Designing a nanobody against archaeal Rpo11

The target is Rpo11, an archaeal DNA-directed RNA polymerase subunit: MSELKVEKKDKNHVEITFVGEDIAFVHAIRDIVSEEEEVEFAAVKQEHIEIGDPILIVKTKKGDPVAIVSKAAGKLSKQAADLAKSL

The starting nanobody, numbered sequentially along its chain: QVQLQESGGGLVQPGGSLRLSCAASGDTSRLYFYGWYRQAPGHQRELVAVKDFLGKASYTESVKGRFTISRDNARKMVYLQMNSLKPEDTAVYYCNARRITMRGGEPVEYDYWGQGTQVTVSS

The predicted pose of the binder on its target:
């Protein structure tokens, strides 16, 4: 997991910058967290293709959006590691 | 629901090549890992190749340099190109895909499997 810059807008709204991360990982996280009933929306933005890091925006109806994102990112990473071990 | 259907198996001589195809249908939007497994009679099913959501392909040691996994998202297809086939590659080959979703604040996994396609490498 690359460096994260977390900007809490309020208790239910976060913007997380994934410094140096592949935007595909961030899109996968967005897709996964969007399935959560308590997530109001999730979106990915990137201001500049060559020097901009991807930013994940998550708003929740309830619950900590940082925790939801952390669990999704962790699951993707663990699945990749488990599959590598099975080889 | 996701359905996977393999094709392209058959009988081939040692040193030959085959290309396996896996067609995915249904709700394919949240499939993050695609894999090929194989099972020979009397053996456990084993992972042969996997492609992850970042596009990284990984292979079991016995097939490295001979097999290539690839994906065509537009056609919803996953392929396994098998070159320099050996008798020990004889098996039923299965396509697998994994979905990850979120429920109740926790990630949930789902596995989908095809019916399998027979590959036989024999003189």
């Amino acid at each position: 997991m690359s460096e994260l810059k977390v900007e809490k807008k309020d208790k239910n709204h976060v913007e997380i910058t994934f410094v140096g991360e592949d935007i595909a990982f961030v899109h996968a996280i967005r897709d996964i967290v969007s399935e959560e009933e308590e997530v109001e929306f999730a979106a990915v933005k990137q201001e500049h293709i060559e020097i901009g890091d991807p930013i994940l925006i998550v708003k929740t109806k309830k619950g900590d959006p940082v925790a939801i994102v952390s669990k999704a990112a962790g699951k993707l990473s663990k699945q990749a590691a488990d599959l590598a071990k099975s080889l | 629901q996701v359905q996977l259907q393999e094709s392209g198996g058959g009988l081939v001589q040692p040193g030959g090549s085959l290309r396996l195809s896996c067609a995915a249908s249904g709700d394919t939007s949240r499939l993050y890992f695609y894999g090929w497994y194989r099972q020979a009679p009397g053996h456990q099913r084993e992972l042969v190749a996997v492609k992850d959501f970042l596009g990284k392909a990984s292979y079991t040691e016995s097939v490295k340099g001979r097999f290539t996994i690839s994906r065509d998202n537009a056609r919803k297809m996953v392929y396994l190109q098998m070159n320099s086939l050996k008798p020990e590659d004889t098996a039923v080959y299965y396509c697998n895909a994994r979905r990850i979703t979120m429920r109740g604040g926790e990630p949930v996994e789902y596995d989908y499997w095809g019916q399998g396609t027979q590959v036989t490498v024999s003189s």

None of these binders was made or tested, so all structures and binding effects are predictions.

What happens if the starting nanobody receives V50I and I100L? V50 in CDR2 only grazes target L83 and L87, while I100 in CDR3 rests against target I32, K75, L76 and Q79. Predicted binding is greatly reduced, so the start remains the working design. The pose shifts, I50 finds no steady partner, L100 keeps only I32 and L76, and binder T101 leaves target E35. Both mutations preserve hydrophobicity, so shape may be the problem.

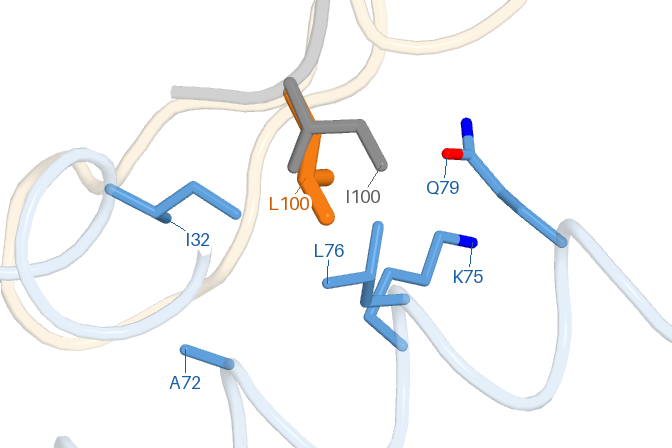
I100L beside target I32, K75, L76 and Q79, with the old side chain gray, the new one orange and target residues blue. Here and below, any dashes link polar atoms that lie close in one sampled model; the description keeps to bonds found in a majority of the models.

How does V50Q fare alongside G104P? V50 sits at the edge of the interface, and the backbone of G104 in CDR3 hydrogen-bonds to target E36. The calculation strongly disfavors this variant and cannot place it reliably. Proline has no backbone NH to donate, which could cost that bond, though the polar glutamine may also contribute.

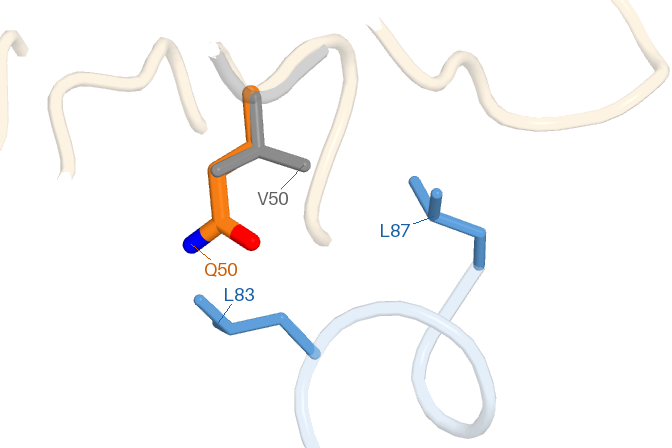
V50Q overlaid on the earlier pose, near target L83 and L87.

What do R30M and L54N do? R30 in CDR1 forms a salt bridge with target E35, and L54 in CDR2 lies against target D22, A24 and F25. The variant is expected to be a much weaker binder, and its position is uncertain. Methionine cannot make polar bonds as arginine does, and asparagine offers F25 little nonpolar surface; either could matter.

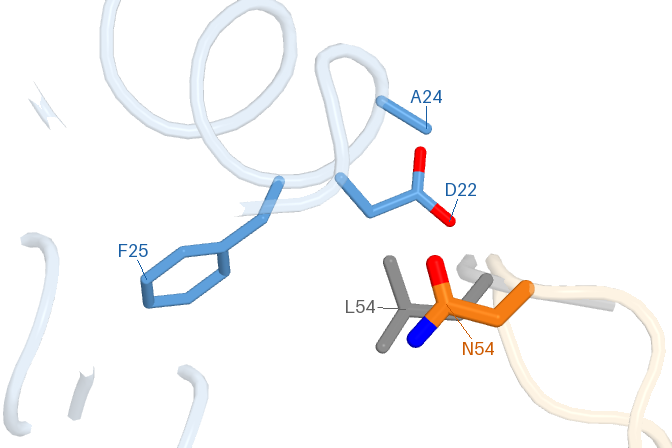
L54N superimposed on the earlier pose, with target D22, A24 and F25.

What follows from F33M with P107D? F33 in CDR1 covers target Q79, A80 and L83, and P107 in CDR3 leans on target K71 and K75. This pair is far inferior by the score, with no dependable pose. Aspartate might suit the lysines, but losing a flat aromatic ring and a loop-stiffening proline may outweigh that.

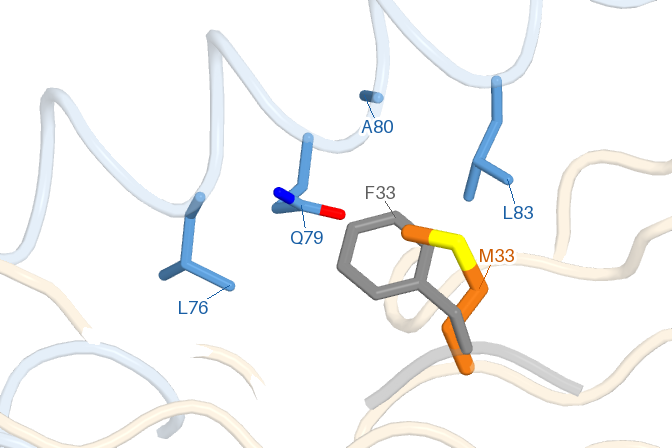
F33M placed on the earlier pose, among target L76, Q79, A80 and L83.

Where do Y32W, G104S and E109K lead? Y32 in CDR1 touches target A28, I32 and L76, G104 bonds to target E36, and E109 in CDR3 makes a salt bridge with target K75 and a hydrogen bond with Q79. Predicted binding is essentially unchanged, and the working design stays. The nanobody docks differently, however. W32 meets target S2, E3, L4, F18, E21 and F25, S104 has no steady contact, and K109 makes backbone hydrogen bonds with target A81 and L83. The tie therefore does not show that these residues fit the original site.

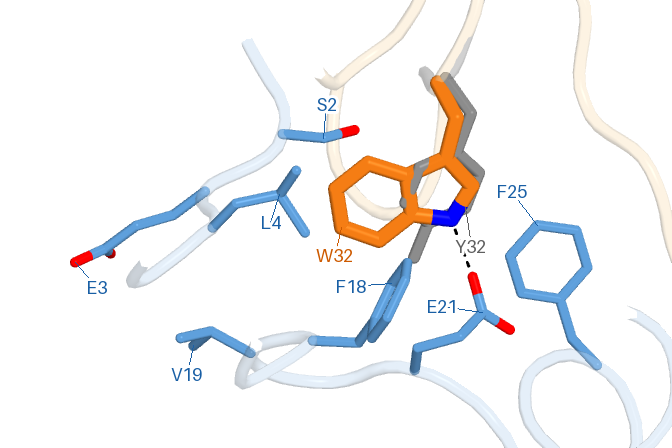
Y32W near target L4, F18, E21 and F25, with the old binder laid onto the variant's pose.

What about R30K and K56R? R30 pairs with target E35, while K56 in CDR2 has no consistent target contact. The calculation rates this variant about level with the working design, which is retained. K30 preserves the salt bridge and R56 stays free, although binder T101 loses E35. Keeping both positive charges probably explains the small effect.

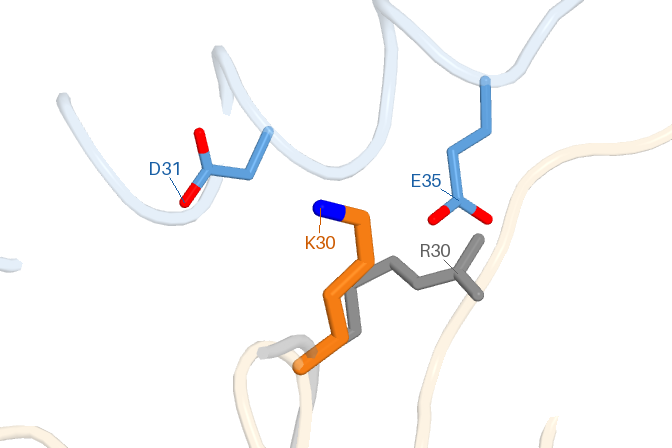
R30K next to target D31 and E35.

What is the effect of Y32F with F53Y? Y32 contacts target A28, I32 and L76, and F53 in CDR2 contacts target F25, A28 and L76. Predicted binding is improved, and this variant becomes the working design. F32 keeps the same partners, while Y53 holds F25 and L76. Removing a hydroxyl at 32 may suit this nonpolar patch, but the contacts show no clear gain, and neither mutation can be credited alone.

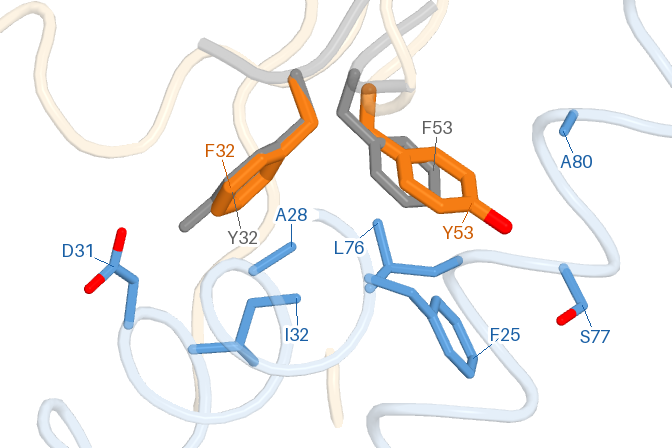
Y32F and F53Y around target F25, A28, I32 and L76.

How does the design respond to F32Y and F33N? F32 sits on target A28, I32 and L76, and F33 now spans target L76, Q79, A80 and L83. The variant is expected to be a weaker binder and is dropped. Y32 has no stable contact and N33 keeps only L83. Binder R99 and T101 gain polar bonds to target E35, while E109 leaves Q79. Since tyrosine at 32 made contacts in the starting design, losing the neighboring ring may be what unsettles it.

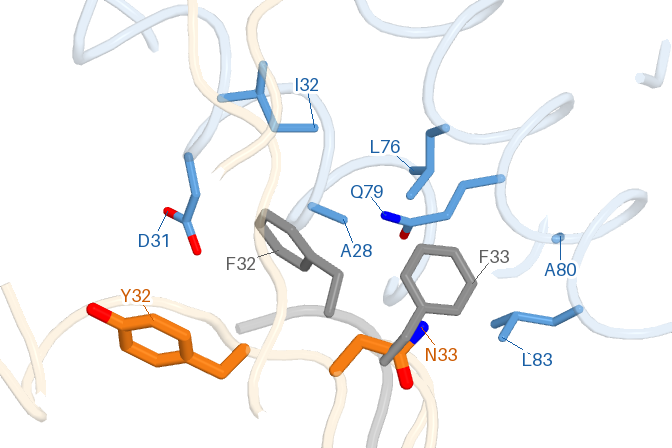
F33N and F32Y facing target A28, I32, L76, Q79, A80 and L83.

What comes of M102N, G105Q and E106Y in CDR3? M102 nestles among target I32, E35, E36 and I68, the G105 backbone bonds to E36, and E106 forms a salt bridge with K71. Predicted binding falls sharply, and no reliable complex emerges. A hydrophobic side chain, a flexible glycine and a charge pair go together, so the cause cannot be singled out.

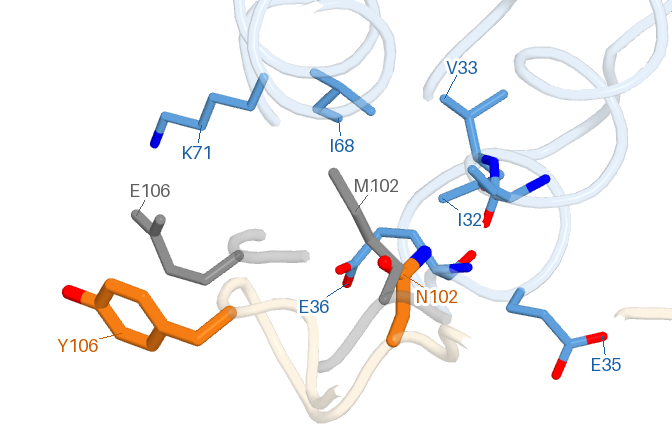
M102N and E106Y overlaid on the earlier pose, near target I32, E36, I68 and K71.

How do F32V and G105T compare with the working design? F32 reaches target A28, I32 and L76, and G105 hydrogen-bonds to target E36. The variant is inferior by the score. V32 reaches only L76, and T105 loses the bond, merely brushing target A67, I68 and K71. Binder M102 trades E36 for V33 and A72, and R98 gains Q79, but E106 and E109 lose their packing on K71 and Q79. Valine is probably too short, and threonine may reshape the loop.

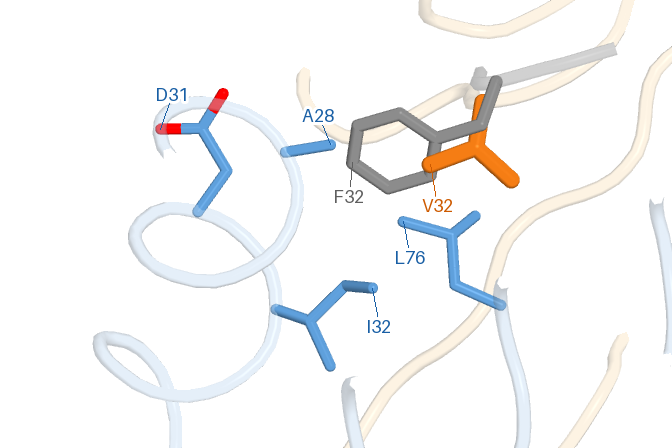
F32V beside target A28, D31, I32 and L76.

What results from F32H with Y53A? F32 touches target A28, I32 and L76, and Y53 touches target F25 and L76. The calculation heavily disfavors the pair. H32 contacts A28 and D31, while A53 scarcely reaches the target. Binder R99 gains a salt bridge with target E35 and M102 picks up A72, but these apparently cannot replace two rings on the hydrophobic patch around L76.

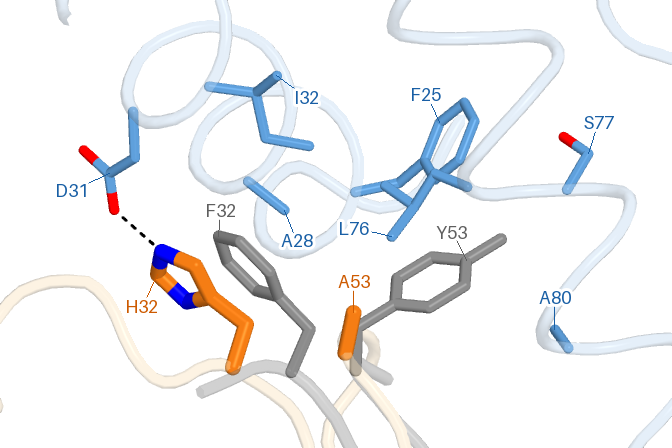
F32H and Y53A around target F25, A28, D31, I32 and L76.

What do R98V and I100Q bring to CDR3? R98 lies along target L83, and I100 fits among target I32, K75, L76 and Q79. Much weaker binding is expected, and the docking is uncertain. Glutamine puts a polar group between nonpolar I32 and L76, and valine may lack the reach to meet L83.

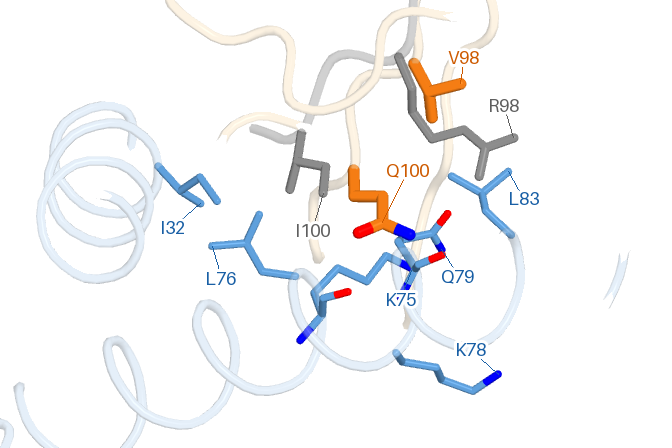
I100Q and R98V set on the earlier pose, with target I32, K75, L76, Q79 and L83.

How does a variant with S29F, R30I and Y59S behave? S29 in CDR1 has no regular partner, R30 touches target D31 and pairs with E35, and Y59 in CDR2 skims target L87. It is far inferior by the score and has no trustworthy pose. Isoleucine, like methionine earlier, offers the acidic residues no hydrogen bond, although the other mutations could share responsibility.

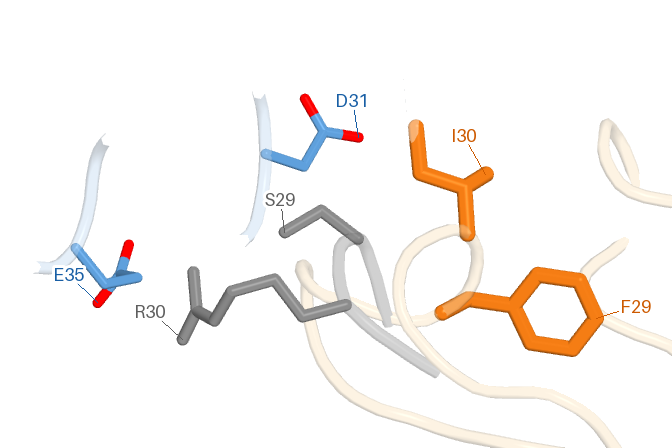
R30I and S29F superimposed on the earlier pose, near target D31 and E35.

What happens with F33Y, R98P and E109L? F33 contacts target L76, Q79, A80 and L83, R98 touches L83, and E109 touches Q79 and pairs with K75. Predicted binding is severely reduced, leaving the placement unresolved. The added hydroxyl may crowd the target helix, proline may distort the base of CDR3, and leucine cannot form the salt bridge.

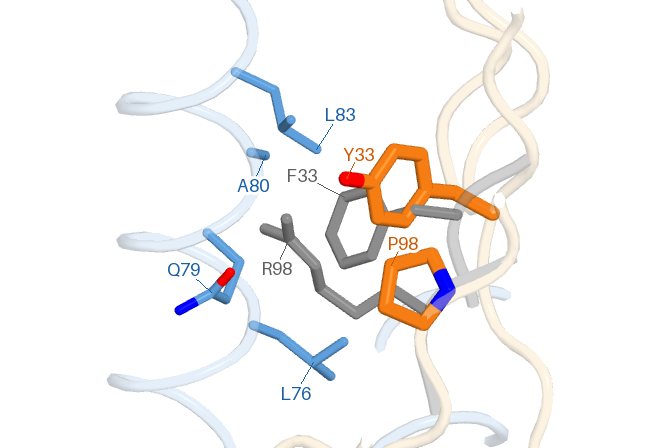
F33Y and R98P placed on the earlier pose, beside target L76, Q79, A80 and L83.

What do S58I and M102R change? S58 in CDR2 lightly touches target L87, while M102 lies against target I32, E35, E36 and I68. The variant is strongly disfavored by the calculation, with no settled binding mode. Despite the nearby glutamates, arginine's charge may be unwelcome between I32 and I68, though S58I cannot be excluded as a cause.

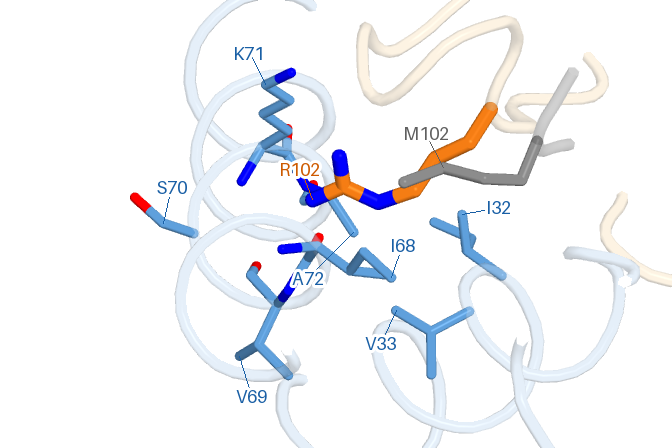
M102R overlaid on the earlier pose, among target I32, V33, I68 and A72.

Where do R30N, Y59F and G104Y take the design? R30 touches target D31 and pairs with E35, while Y59 and G104 only graze target L87 and E36, respectively. This variant is expected to be a stronger binder and becomes the working design. N30 hydrogen-bonds to E35 and the D31 backbone, the Y104 backbone bonds to E36, and F59 remains marginal. Binder Y53 adds target A24 and A28, and R98 adds Q79. Hydrogen bonds can apparently stand in for the salt bridge at 30, but the gain belongs to the three mutations jointly.

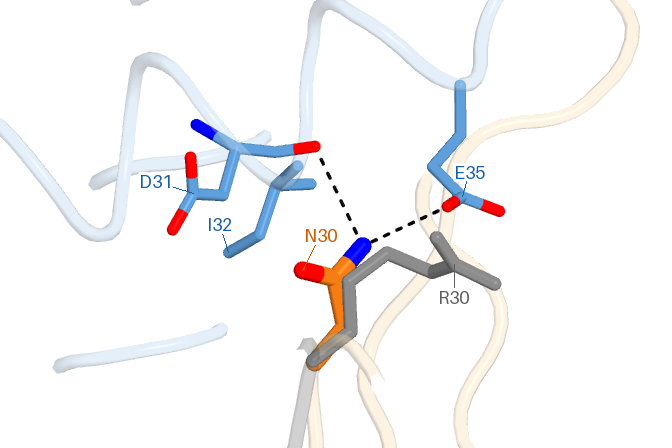
R30N with target D31, I32 and E35.

What is the effect of I100S, M102W and G105Y? I100 contacts target I32, K75, L76 and Q79, M102 contacts target I32, E36, I68 and A72, and G105 bonds to E36. Predicted binding drops steeply, and the model finds no convincing pose. Serine probably leaves a gap, while the two large rings may crowd the loop.

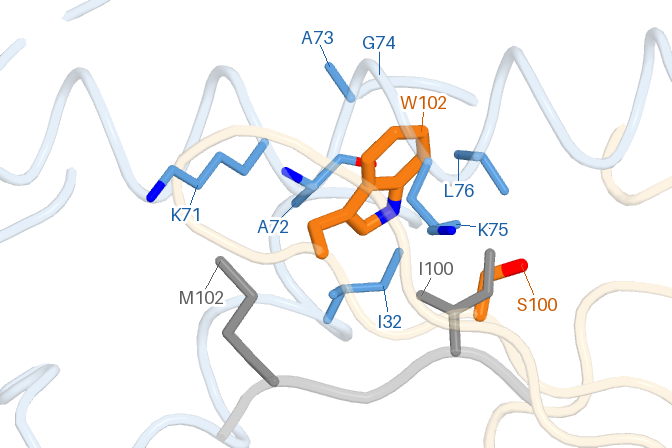
M102W and I100S set on the earlier pose, near target I32, K71, A72, K75 and L76.

The best design carries R30N, Y32F, F53Y, Y59F and G104Y. It has a confidently modelled interface and is far superior to the start by the score: QVQLQESGGGLVQPGGSLRLSCAASGDTSNLFFYGWYRQAPGHQRELVAVKDYLGKASFTESVKGRFTISRDNARKMVYLQMNSLKPEDTAVYYCNARRITMRYGEPVEYDYWGQGTQVTVSS

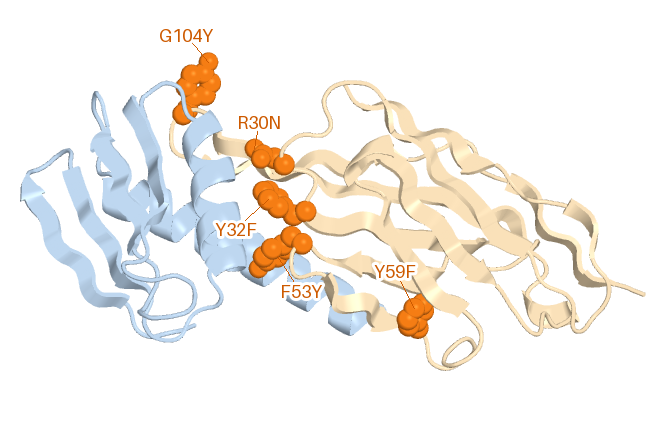
The final complex, with the target pale blue, the binder pale orange and side chains that differ from the start as orange spheres.

The predictions favor a binder that covers the nonpolar helical surface around target F25, A28, I32, L76 and L83. Aromatic rings at binder positions 32, 33 and 53 form the center, with isoleucine at 100 and methionine at 102 extending toward target I68 and A72. L54 and framework L47 cover the two ends, and R98 lies along target Q79 and L83.

At the rim, the favored designs offer a hydrogen-bond donor at 30 for target E35, backbone bonds from 104 and 105 to target E36, and glutamates at 106 and 109 for target K71 and K75. Position 104 accepts tyrosine, whereas every variant replacing G105 is disfavored. The calculations argue against small or strongly polar residues in the hydrophobic center, nonpolar residues at 30, and new prolines at 98 or 104. Because mutations always come in groups, these preferences remain inferences.